# Mutational analysis of an antibody Fv modelled against a Sphingopyxis nuclease

The target was a nuclease from Sphingopyxis, possibly a single domain of the full protein. Its binding site combined strands with adjoining loops and presented charged, hydrophobic and glycine residues.

Target sequence: MRDSVEAQRSDCSRIVVHDGDTFRCGGMKVRLVAASGPVDAPEFDTSPRCEADRDGWCDQDLAERARNWLDDMLSGGPVQLNCTGSDRYGRALCRASVNGRDAGDALVAEGFAKIEDRWR

Starting Fv: VH: EVQLVESGGGLVQPGGSLRLSCAASGFTISGYAMHWVRQAPGKGLEWVAATYGSVNITTYADSVKGRFTISADTSKNTAYLQMNSLRAEDTAVYYCARQSDDDTFEFDYWGQGTLVTVSS VL: DIQMTQSPSSLSASVGDRVTITCRASQSVGDELAWYQQKPGKAPKLLIYSASTLQSGVPSRFSGSRSGTDFTLTISSLQPEDFATYYCQQYYAIPTFGQGTKVEIK

In silico complex, binder last:
Amino acid sequence: MRDSVEAQRSDCSRIVVHDGDTFRCGGMKVRLVAASGPVDAPEFDTSPRCEADRDGWCDQDLAERARNWLDDMLSGGPVQLNCTGSDRYGRALCRASVNGRDAGDALVAEGFAKIEDRWR
Amino acid sequence: EVQLVESGGGLVQPGGSLRLSCAASGFTISGYAMHWVRQAPGKGLEWVAATYGSVNITTYADSVKGRFTISADTSKNTAYLQMNSLRAEDTAVYYCARQSDDDTFEFDYWGQGTLVTVSS
Amino acid sequence: DIQMTQSPSSLSASVGDRVTITCRASQSVGDELAWYQQKPGKAPKLLIYSASTLQSGVPSRFSGSRSGTDFTLTISSLQPEDFATYYCQQYYAIPTFGQGTKVEIK
Repeated sequence: MRDSVEAQRSDCSRIVVHDGDTFRCGGMKVRLVAASGPVDAPEFDTSPRCEADRDGWCDQDLAERARNWLDDMLSGGPVQLNCTGSDRYGRALCRASVNGRDAGDALVAEGFAKIEDRWR
Repeated sequence: EVQLVESGGGLVQPGGSLRLSCAASGFTISGYAMHWVRQAPGKGLEWVAATYGSVNITTYADSVKGRFTISADTSKNTAYLQMNSLRAEDTAVYYCARQSDDDTFEFDYWGQGTLVTVSS
Repeated sequence: DIQMTQSPSSLSASVGDRVTITCRASQSVGDELAWYQQKPGKAPKLLIYSASTLQSGVPSRFSGSRSGTDFTLTISSLQPEDFATYYCQQYYAIPTFGQGTKVEIK
């Protein structure tokens, strides 16, 4: 039986997007990395970082838009990952691309994320 | 029928090493995240390590980092936990567990466990 | 790490009783919480995932609910096979478990 379409295989059997910098790829939680380092997305009001005057990037509207934008992008085709380690929360640190477009770089370019301060 | 069978437990002196095996049947381990969870006698459950077979990433609890190595051999459909520099506090029943490959990441199947006793 | 504080640590109950066990997360874990049942000498068995979704093959007398960072496991009418220890576990971050609740025969 021949393939009906010759396409890249996804590294993720299933995608669940949590917010603008974190998604699950199969059984693995991924922290999105751009060319310059890990990205930091706006936090939801319910985030621990936004309770009691935390100094997170707290913006419910932008957080929802970032999550939805990332979800749309990762749904656009097979996801390719390049992972180099994990953080202290157990998330894999990965570059992610769909159809040749890097998701971390794209999120930063669209204003939905920024490079984490200690990586600049 | 999904089954996980642990082996390789036993009595070992502090500073010693053991290698645990988790033989899987009824599914192919390469498609799943595999975990080790331990339970000291009369105590609760403690997560130890995970391997994410699709992207070759591993994560460890701080208590075992640098001493334990999780791995998998897909040709034998078996996961392993190499335990080095063992300490008395590593005494426990060690379970292997499969992480669900749905959009939820609970442990849906567990083995029967294998006892490791670290005592001089 | 996210601490899961489970209460009570033990309880005594009779067949037919309604049993309620609670678990509090030290920070938000969303709905990423599971409940397990463990009998002596046996491996844990999954009961509930996503805070409130019943695993296939688990009796409907088991239910789960969430209010913020507080999670509840309820057994509506305790059966003889339900005497066991119950653990909550968050999978939002590095997995952590509650300390367990032992349900004993009164």

Residues were numbered sequentially along each chain. HC and LC denote the antibody's heavy and light chains, and unprefixed residues belong to the target. All structures and binding changes were computed, and none was checked experimentally. Each mutant was compared with the parent sequence, meaning the best design up to that point.

## HC F105R and LC Y92E

HC Phe105, in CDR-H3, lay against Arg24 and Gly27, while LC Tyr92, in CDR-L3, made a backbone hydrogen bond to Lys29. Relative to the parent sequence, the pair made the predicted interaction far weaker. No reliable binding mode emerged. Arginine beside Arg24 may have been repelled, but either mutation could have been responsible.

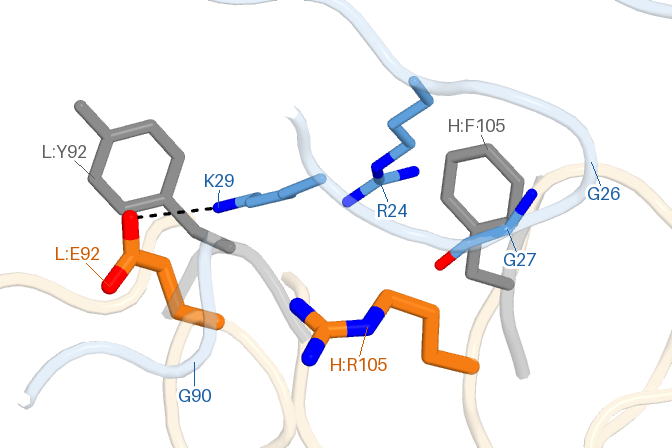
HC F105R and LC Y92E near Arg24, Gly27 and Lys29, with old side chains gray, new ones orange and target residues blue. Throughout, dashed lines are the polar contacts of just the one model drawn; the text counts only contacts that most of the models share.

## HC F105Y

This mutation added a hydroxyl to the ring touching Arg24 and Gly27. When it was introduced, the computed verdict was essentially no change. Tyrosine kept both contacts, suggesting that the hydroxyl contributed little.

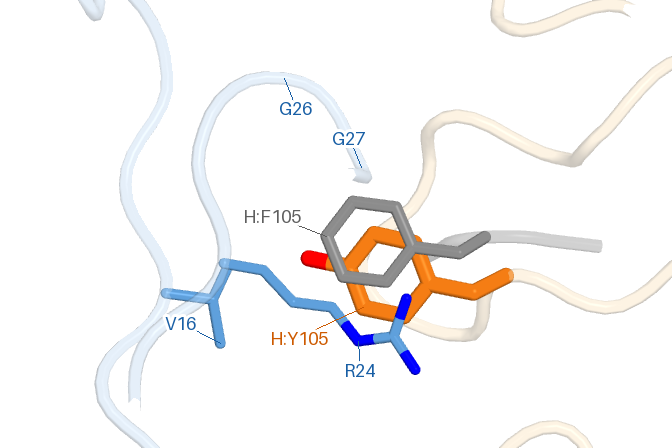
HC F105Y beside Val16, Arg24 and Gly27.

## HC I57V

HC Ile57, in CDR-H2, rested on Met28 and Cys83. In the I57V mutant, predicted recognition improved, and it became the parent sequence. The antibody shifted, and valine reached Ala92 while retaining both earlier partners. The shorter side chain probably settled more readily into this hydrophobic patch.

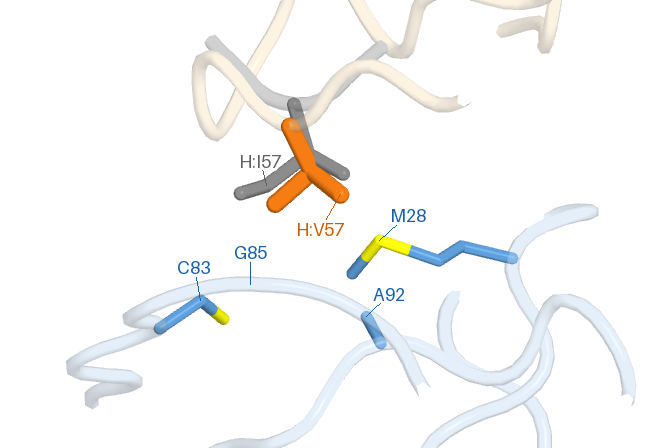
HC I57V with Met28, Cys83 and Ala92.

## HC T104H

HC Thr104, in CDR-H3, only grazed Arg24. The mutation left predicted affinity about the same. Histidine remained similarly peripheral, and HC Val57 lost its Met28 contact without evident cost.

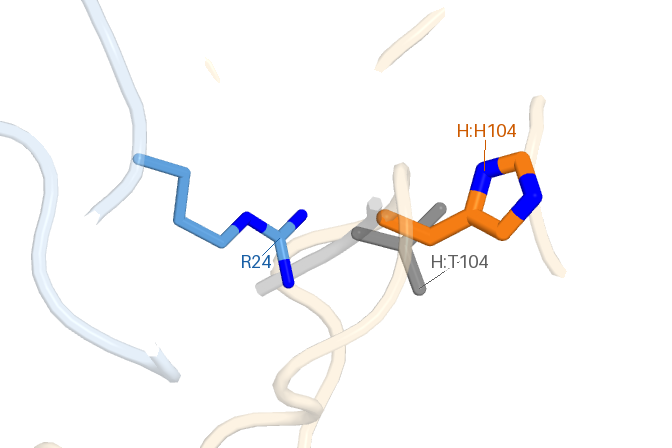
HC T104H near Arg24.

## HC A33L and HC F105Y

HC Ala33, in CDR-H1, had no persistent partner, whereas HC Phe105 now touched Arg24, Gly27 and Lys29. Together, the mutations strengthened the modelled interaction, and both were carried forward.

HC Leu33 reached Gly27 and Met28, and HC Tyr105 kept Arg24 and Gly27. The HC Gly31 backbone gained a hydrogen bond to Ser13, HC Tyr52 met Gly26 and HC Val55 met Asp11, while HC Gln99 lost its bond to Gly27. Since F105Y alone had been neutral, leucine filling space beside Met28 was the likelier cause, although it was not tested separately.

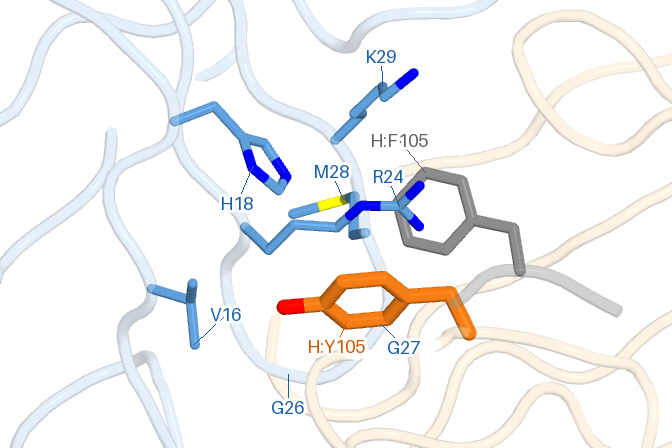
HC F105Y with Arg24, Gly27, Met28 and Lys29.

## HC I29V and HC Y105F

HC Ile29, in CDR-H1, made no lasting target contact, and HC Tyr105 covered Arg24 and Gly27. With both replaced, binding was predicted to be nearly unchanged. HC Val29 stayed uninvolved and phenylalanine additionally touched Val16, again implying that either ring served.

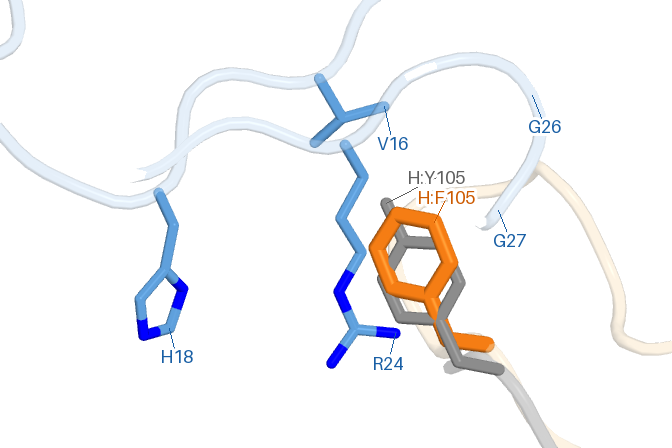
HC Y105F beside Val16, Arg24 and Gly27.

## HC Y52D and HC Y105M

HC Tyr52, in CDR-H2, spanned Cys25, Gly26 and Met28, adjacent to the Arg24 and Gly27 surface under HC Tyr105. In this mutant, computed recognition was far poorer than in the parent sequence. The complex could not be modelled with confidence. Removing both rings plausibly stripped away central packing.

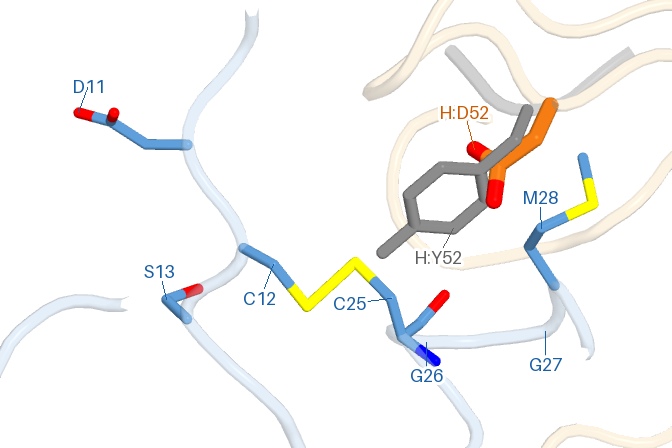
HC Y52D near Cys25, Gly26 and Met28.

## HC Y52T and HC S54L

These mutations replaced the ring over Cys25, Gly26 and Met28, and a nearby serine that brushed Asp11. They severely compromised predicted affinity. Threonine retained only Met28, and leucine hardly engaged Asp11. HC Gln99 regained its Gly27 bond, but antibody contacts with Asp11, Ser13 and Gly26 were lost. Threonine was probably too small to cover this surface, though leucine may have shared the blame.

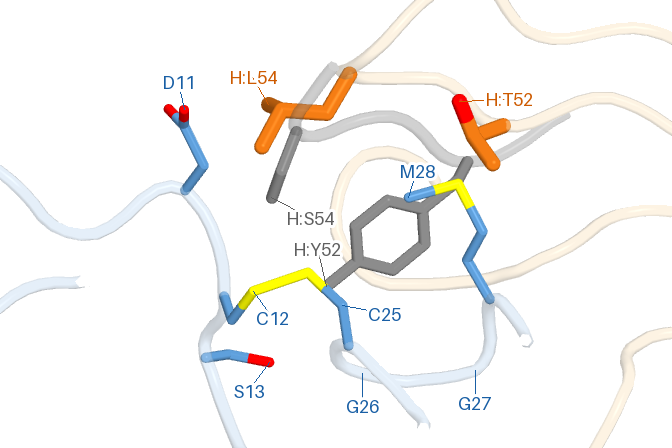
HC Y52T and HC S54L near Asp11, Cys25 and Met28.

## HC E106A

HC Glu106, in CDR-H3, had no regular contact with the target. Relative to the parent sequence, E106A made the predicted interaction stronger, and it was retained. Alanine also lacked a partner, and HC Tyr52 lost Gly26, so the contacts did not explain the gain. An indirect effect on loop shape or charge was possible.

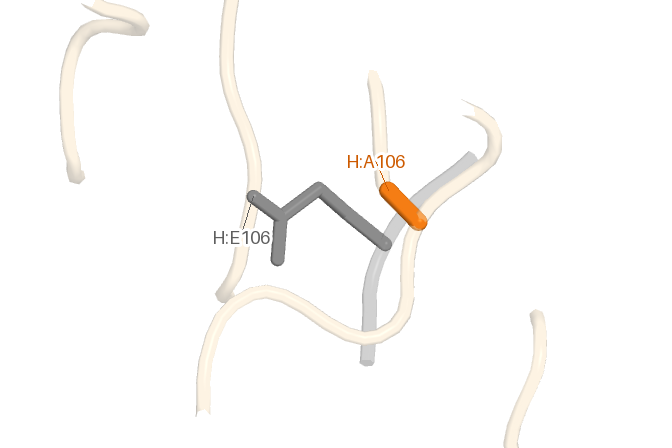
HC E106A, with no target residue close enough to be drawn.

## HC V55L

HC Val55, in CDR-H2, leaned on Asp11. When leucine was introduced, the computed verdict was little change. It kept that contact while HC Val57 lost Ala92, so the extra bulk apparently offered no advantage.

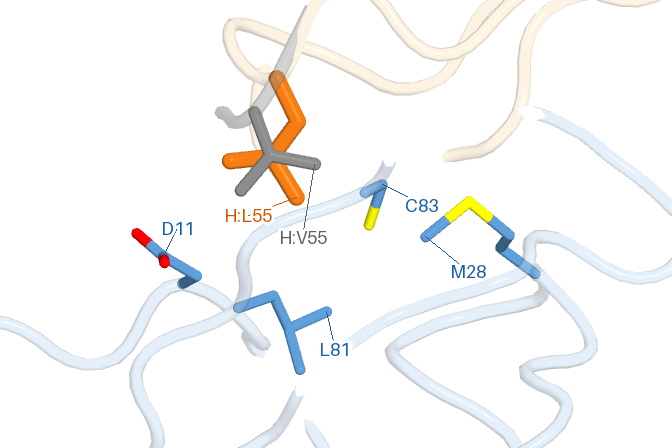
HC V55L with Asp11, Met28 and Leu81.

## HC Y52W and HC T59S

HC Tyr52 now hydrogen-bonded to the Asp11 backbone and packed against Cys25 and Met28, while HC Thr59 skimmed Ser86 and Gly90. In the double mutant, predicted recognition was poorer. Tryptophan kept only Met28, and serine skimmed only Ser86. The bond from HC Gly31 to Ser13 disappeared, although HC Asp103 gained a salt bridge with Arg14. Aromatic character alone seemed insufficient at HC position 52, with the caveat that two residues had changed.

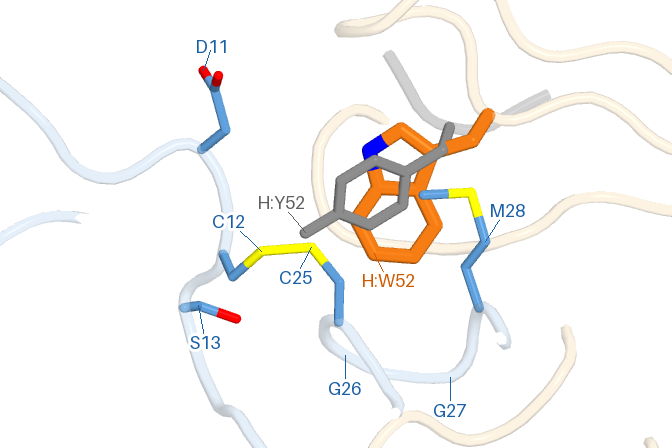
HC Y52W near Asp11, Cys25 and Met28.

## HC Y52L and LC I94L

HC Tyr52 engaged Asp11, Cys25 and Met28, while LC Ile94, in CDR-L3, touched Gly90 and shared a backbone hydrogen bond with Tyr89. The mutations lowered predicted affinity. LC Leu94 preserved both interactions, whereas HC Leu52 held only Met28, making the missing tyrosine the more probable cause. New contacts from HC Tyr32 to Ser13 and HC Ser54 to Asp11 did not compensate.

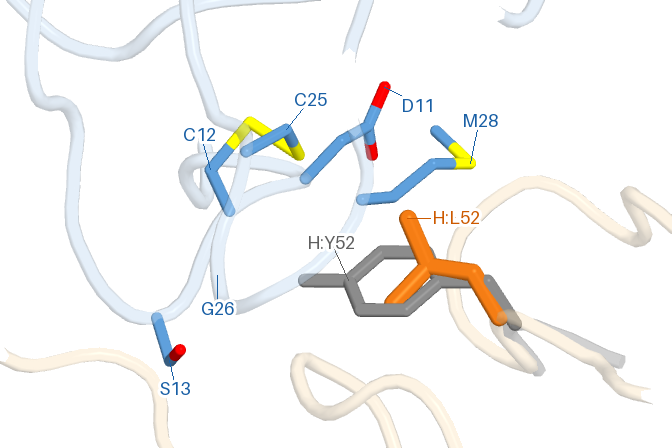
HC Y52L near Asp11, Cys25 and Met28.

## HC S54M and HC Y105V

HC Ser54 scarcely reached Asp11, and HC Tyr105 lay over Arg24 and Gly27. The pair made the modelled interaction neither appreciably stronger nor weaker. Methionine packed against Asp11 and valine kept only Arg24, while HC Leu33 gained Gly27 and a backbone bond with Gly26. A ring at HC position 105 was thus dispensable here, perhaps because these gains offset its loss.

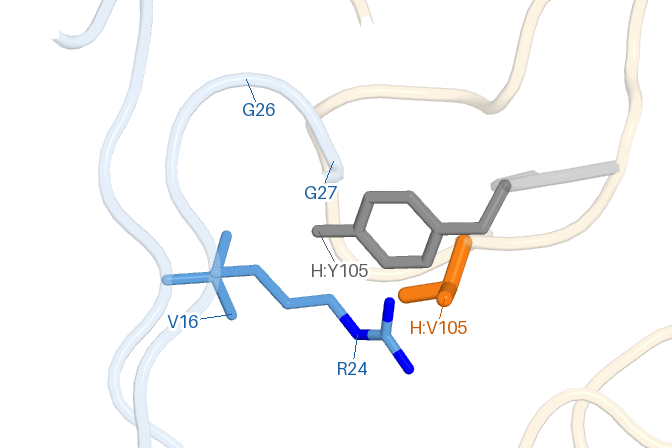
HC Y105V beside Arg24 and Gly27.

## HC V57F

HC Val57 sat against Met28, Cys83 and Ala92. With phenylalanine introduced, binding was expected to stay about level. The ring gave up Cys83, while HC Val55 gained Leu81 and HC Leu33 gained Gly27. The patch evidently tolerated a larger hydrophobic residue, so size alone could not explain valine's earlier advantage over isoleucine.

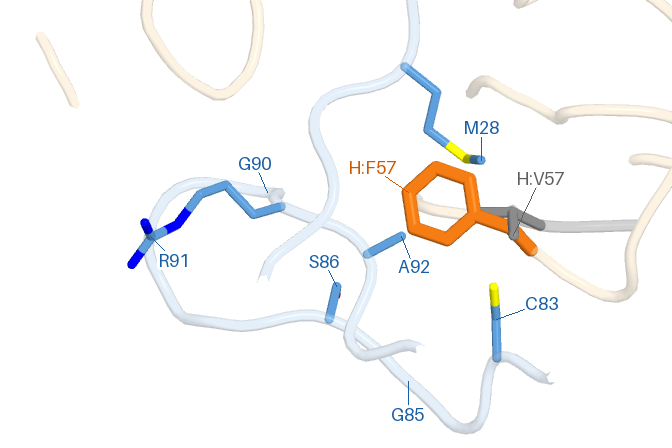
HC V57F with Met28, Cys83 and Ala92.

## HC D101Q

HC Asp101, in CDR-H3, touched Gly26. In the D101Q mutant, computed recognition roughly equalled that of the parent sequence. Glutamine kept Gly26, both it and HC Tyr52 hydrogen-bonded to Ser13, and HC Asp102 formed a salt bridge with Arg14. These polar links may merely have replaced interactions with water.

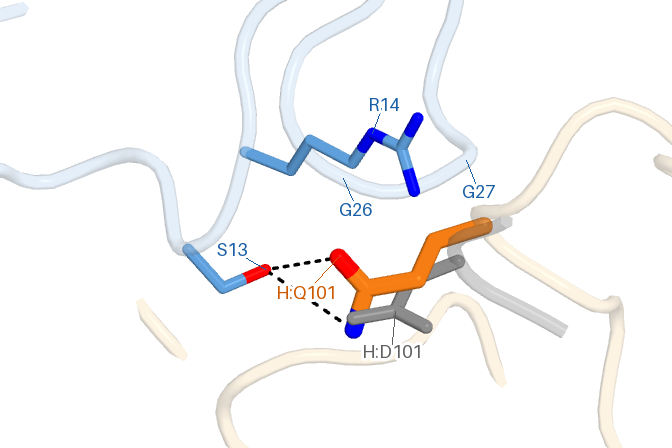
HC D101Q near Ser13, Arg14 and Gly26.

## HC D102G and HC Y105D

HC Asp102 lay at the fringe of Arg14, and HC Tyr105 packed against Arg24 and Gly27. The mutations compromised predicted affinity. Glycine stayed peripheral, while HC Asp105 formed a salt bridge with Arg24 but lost Gly27. Because valine had also lost Gly27 without a net penalty, the cost more plausibly came from partly burying a charge or from glycine loosening the loop.

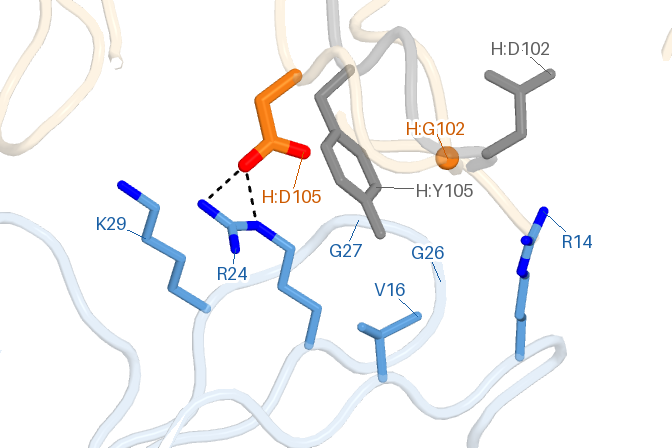
HC D102G and HC Y105D near Arg14, Arg24 and Gly27.

## HC Y52D and LC I94F

HC Tyr52 held Asp11, Cys25 and Met28, and LC Ile94 held Tyr89 and Gly90. Relative to the parent sequence, the pair made the predicted interaction much weaker. Aspartate barely reached Met28, and antibody contacts with Asp11 and Ser13 were lost. Phenylalanine spread over Arg88, Tyr89 and Gly90 but lacked the backbone bond. A short acid near Asp11 was probably unfavorable, though both changes may have contributed.

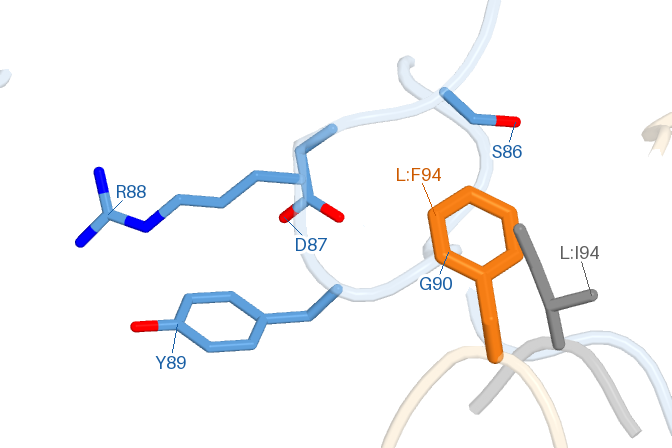
LC I94F with Arg88, Tyr89 and Gly90.

## The resulting design

The best design carried HC A33L, I57V, F105Y and E106A. It was predicted to bind far better than the starting Fv, with a confidently modelled interface.

Final sequence: VH: EVQLVESGGGLVQPGGSLRLSCAASGFTISGYLMHWVRQAPGKGLEWVAATYGSVNVTTYADSVKGRFTISADTSKNTAYLQMNSLRAEDTAVYYCARQSDDDTYAFDYWGQGTLVTVSS VL: DIQMTQSPSSLSASVGDRVTITCRASQSVGDELAWYQQKPGKAPKLLIYSASTLQSGVPSRFSGSRSGTDFTLTISSLQPEDFATYYCQQYYAIPTFGQGTKVEIK

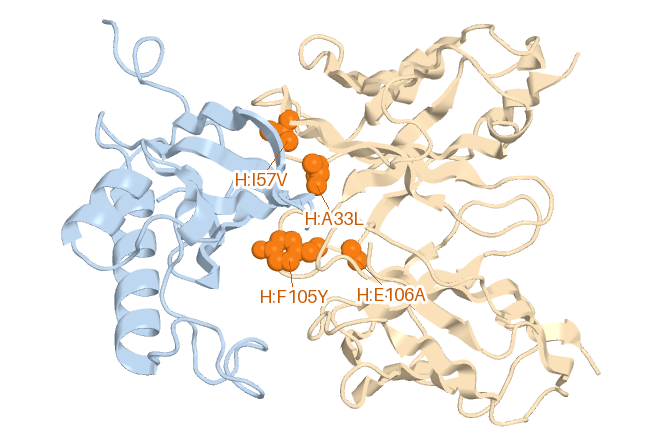
The final complex, with the target pale blue, the antibody pale orange and side chains differing from the start as orange spheres.

## What the predictions favored

The predictions favored hydrophobic packing around Met28, supplied by HC Leu33, Tyr52 and Val57. Tyrosine at HC position 52 also reached Cys25 and the Asp11 backbone, and every mutant lacking it fared worse, although each carried a second mutation. At HC position 57, valine outperformed isoleucine and was matched by phenylalanine. HC position 105, over Arg24, accepted tyrosine, phenylalanine or, alongside HC S54M, valine. Alanine was preferred to glutamate at HC position 106, for unclear reasons.

The light chain contributed salt bridges from LC Glu32 to Arg24 and Lys29, and backbone bonds from LC Tyr92 to Lys29 and LC Ile94 to Tyr89. These seemed worth preserving, though none was tested alone. The models argued against replacing HC Tyr52, placing charge at HC position 105, or assuming that extra peripheral polar contacts would improve binding.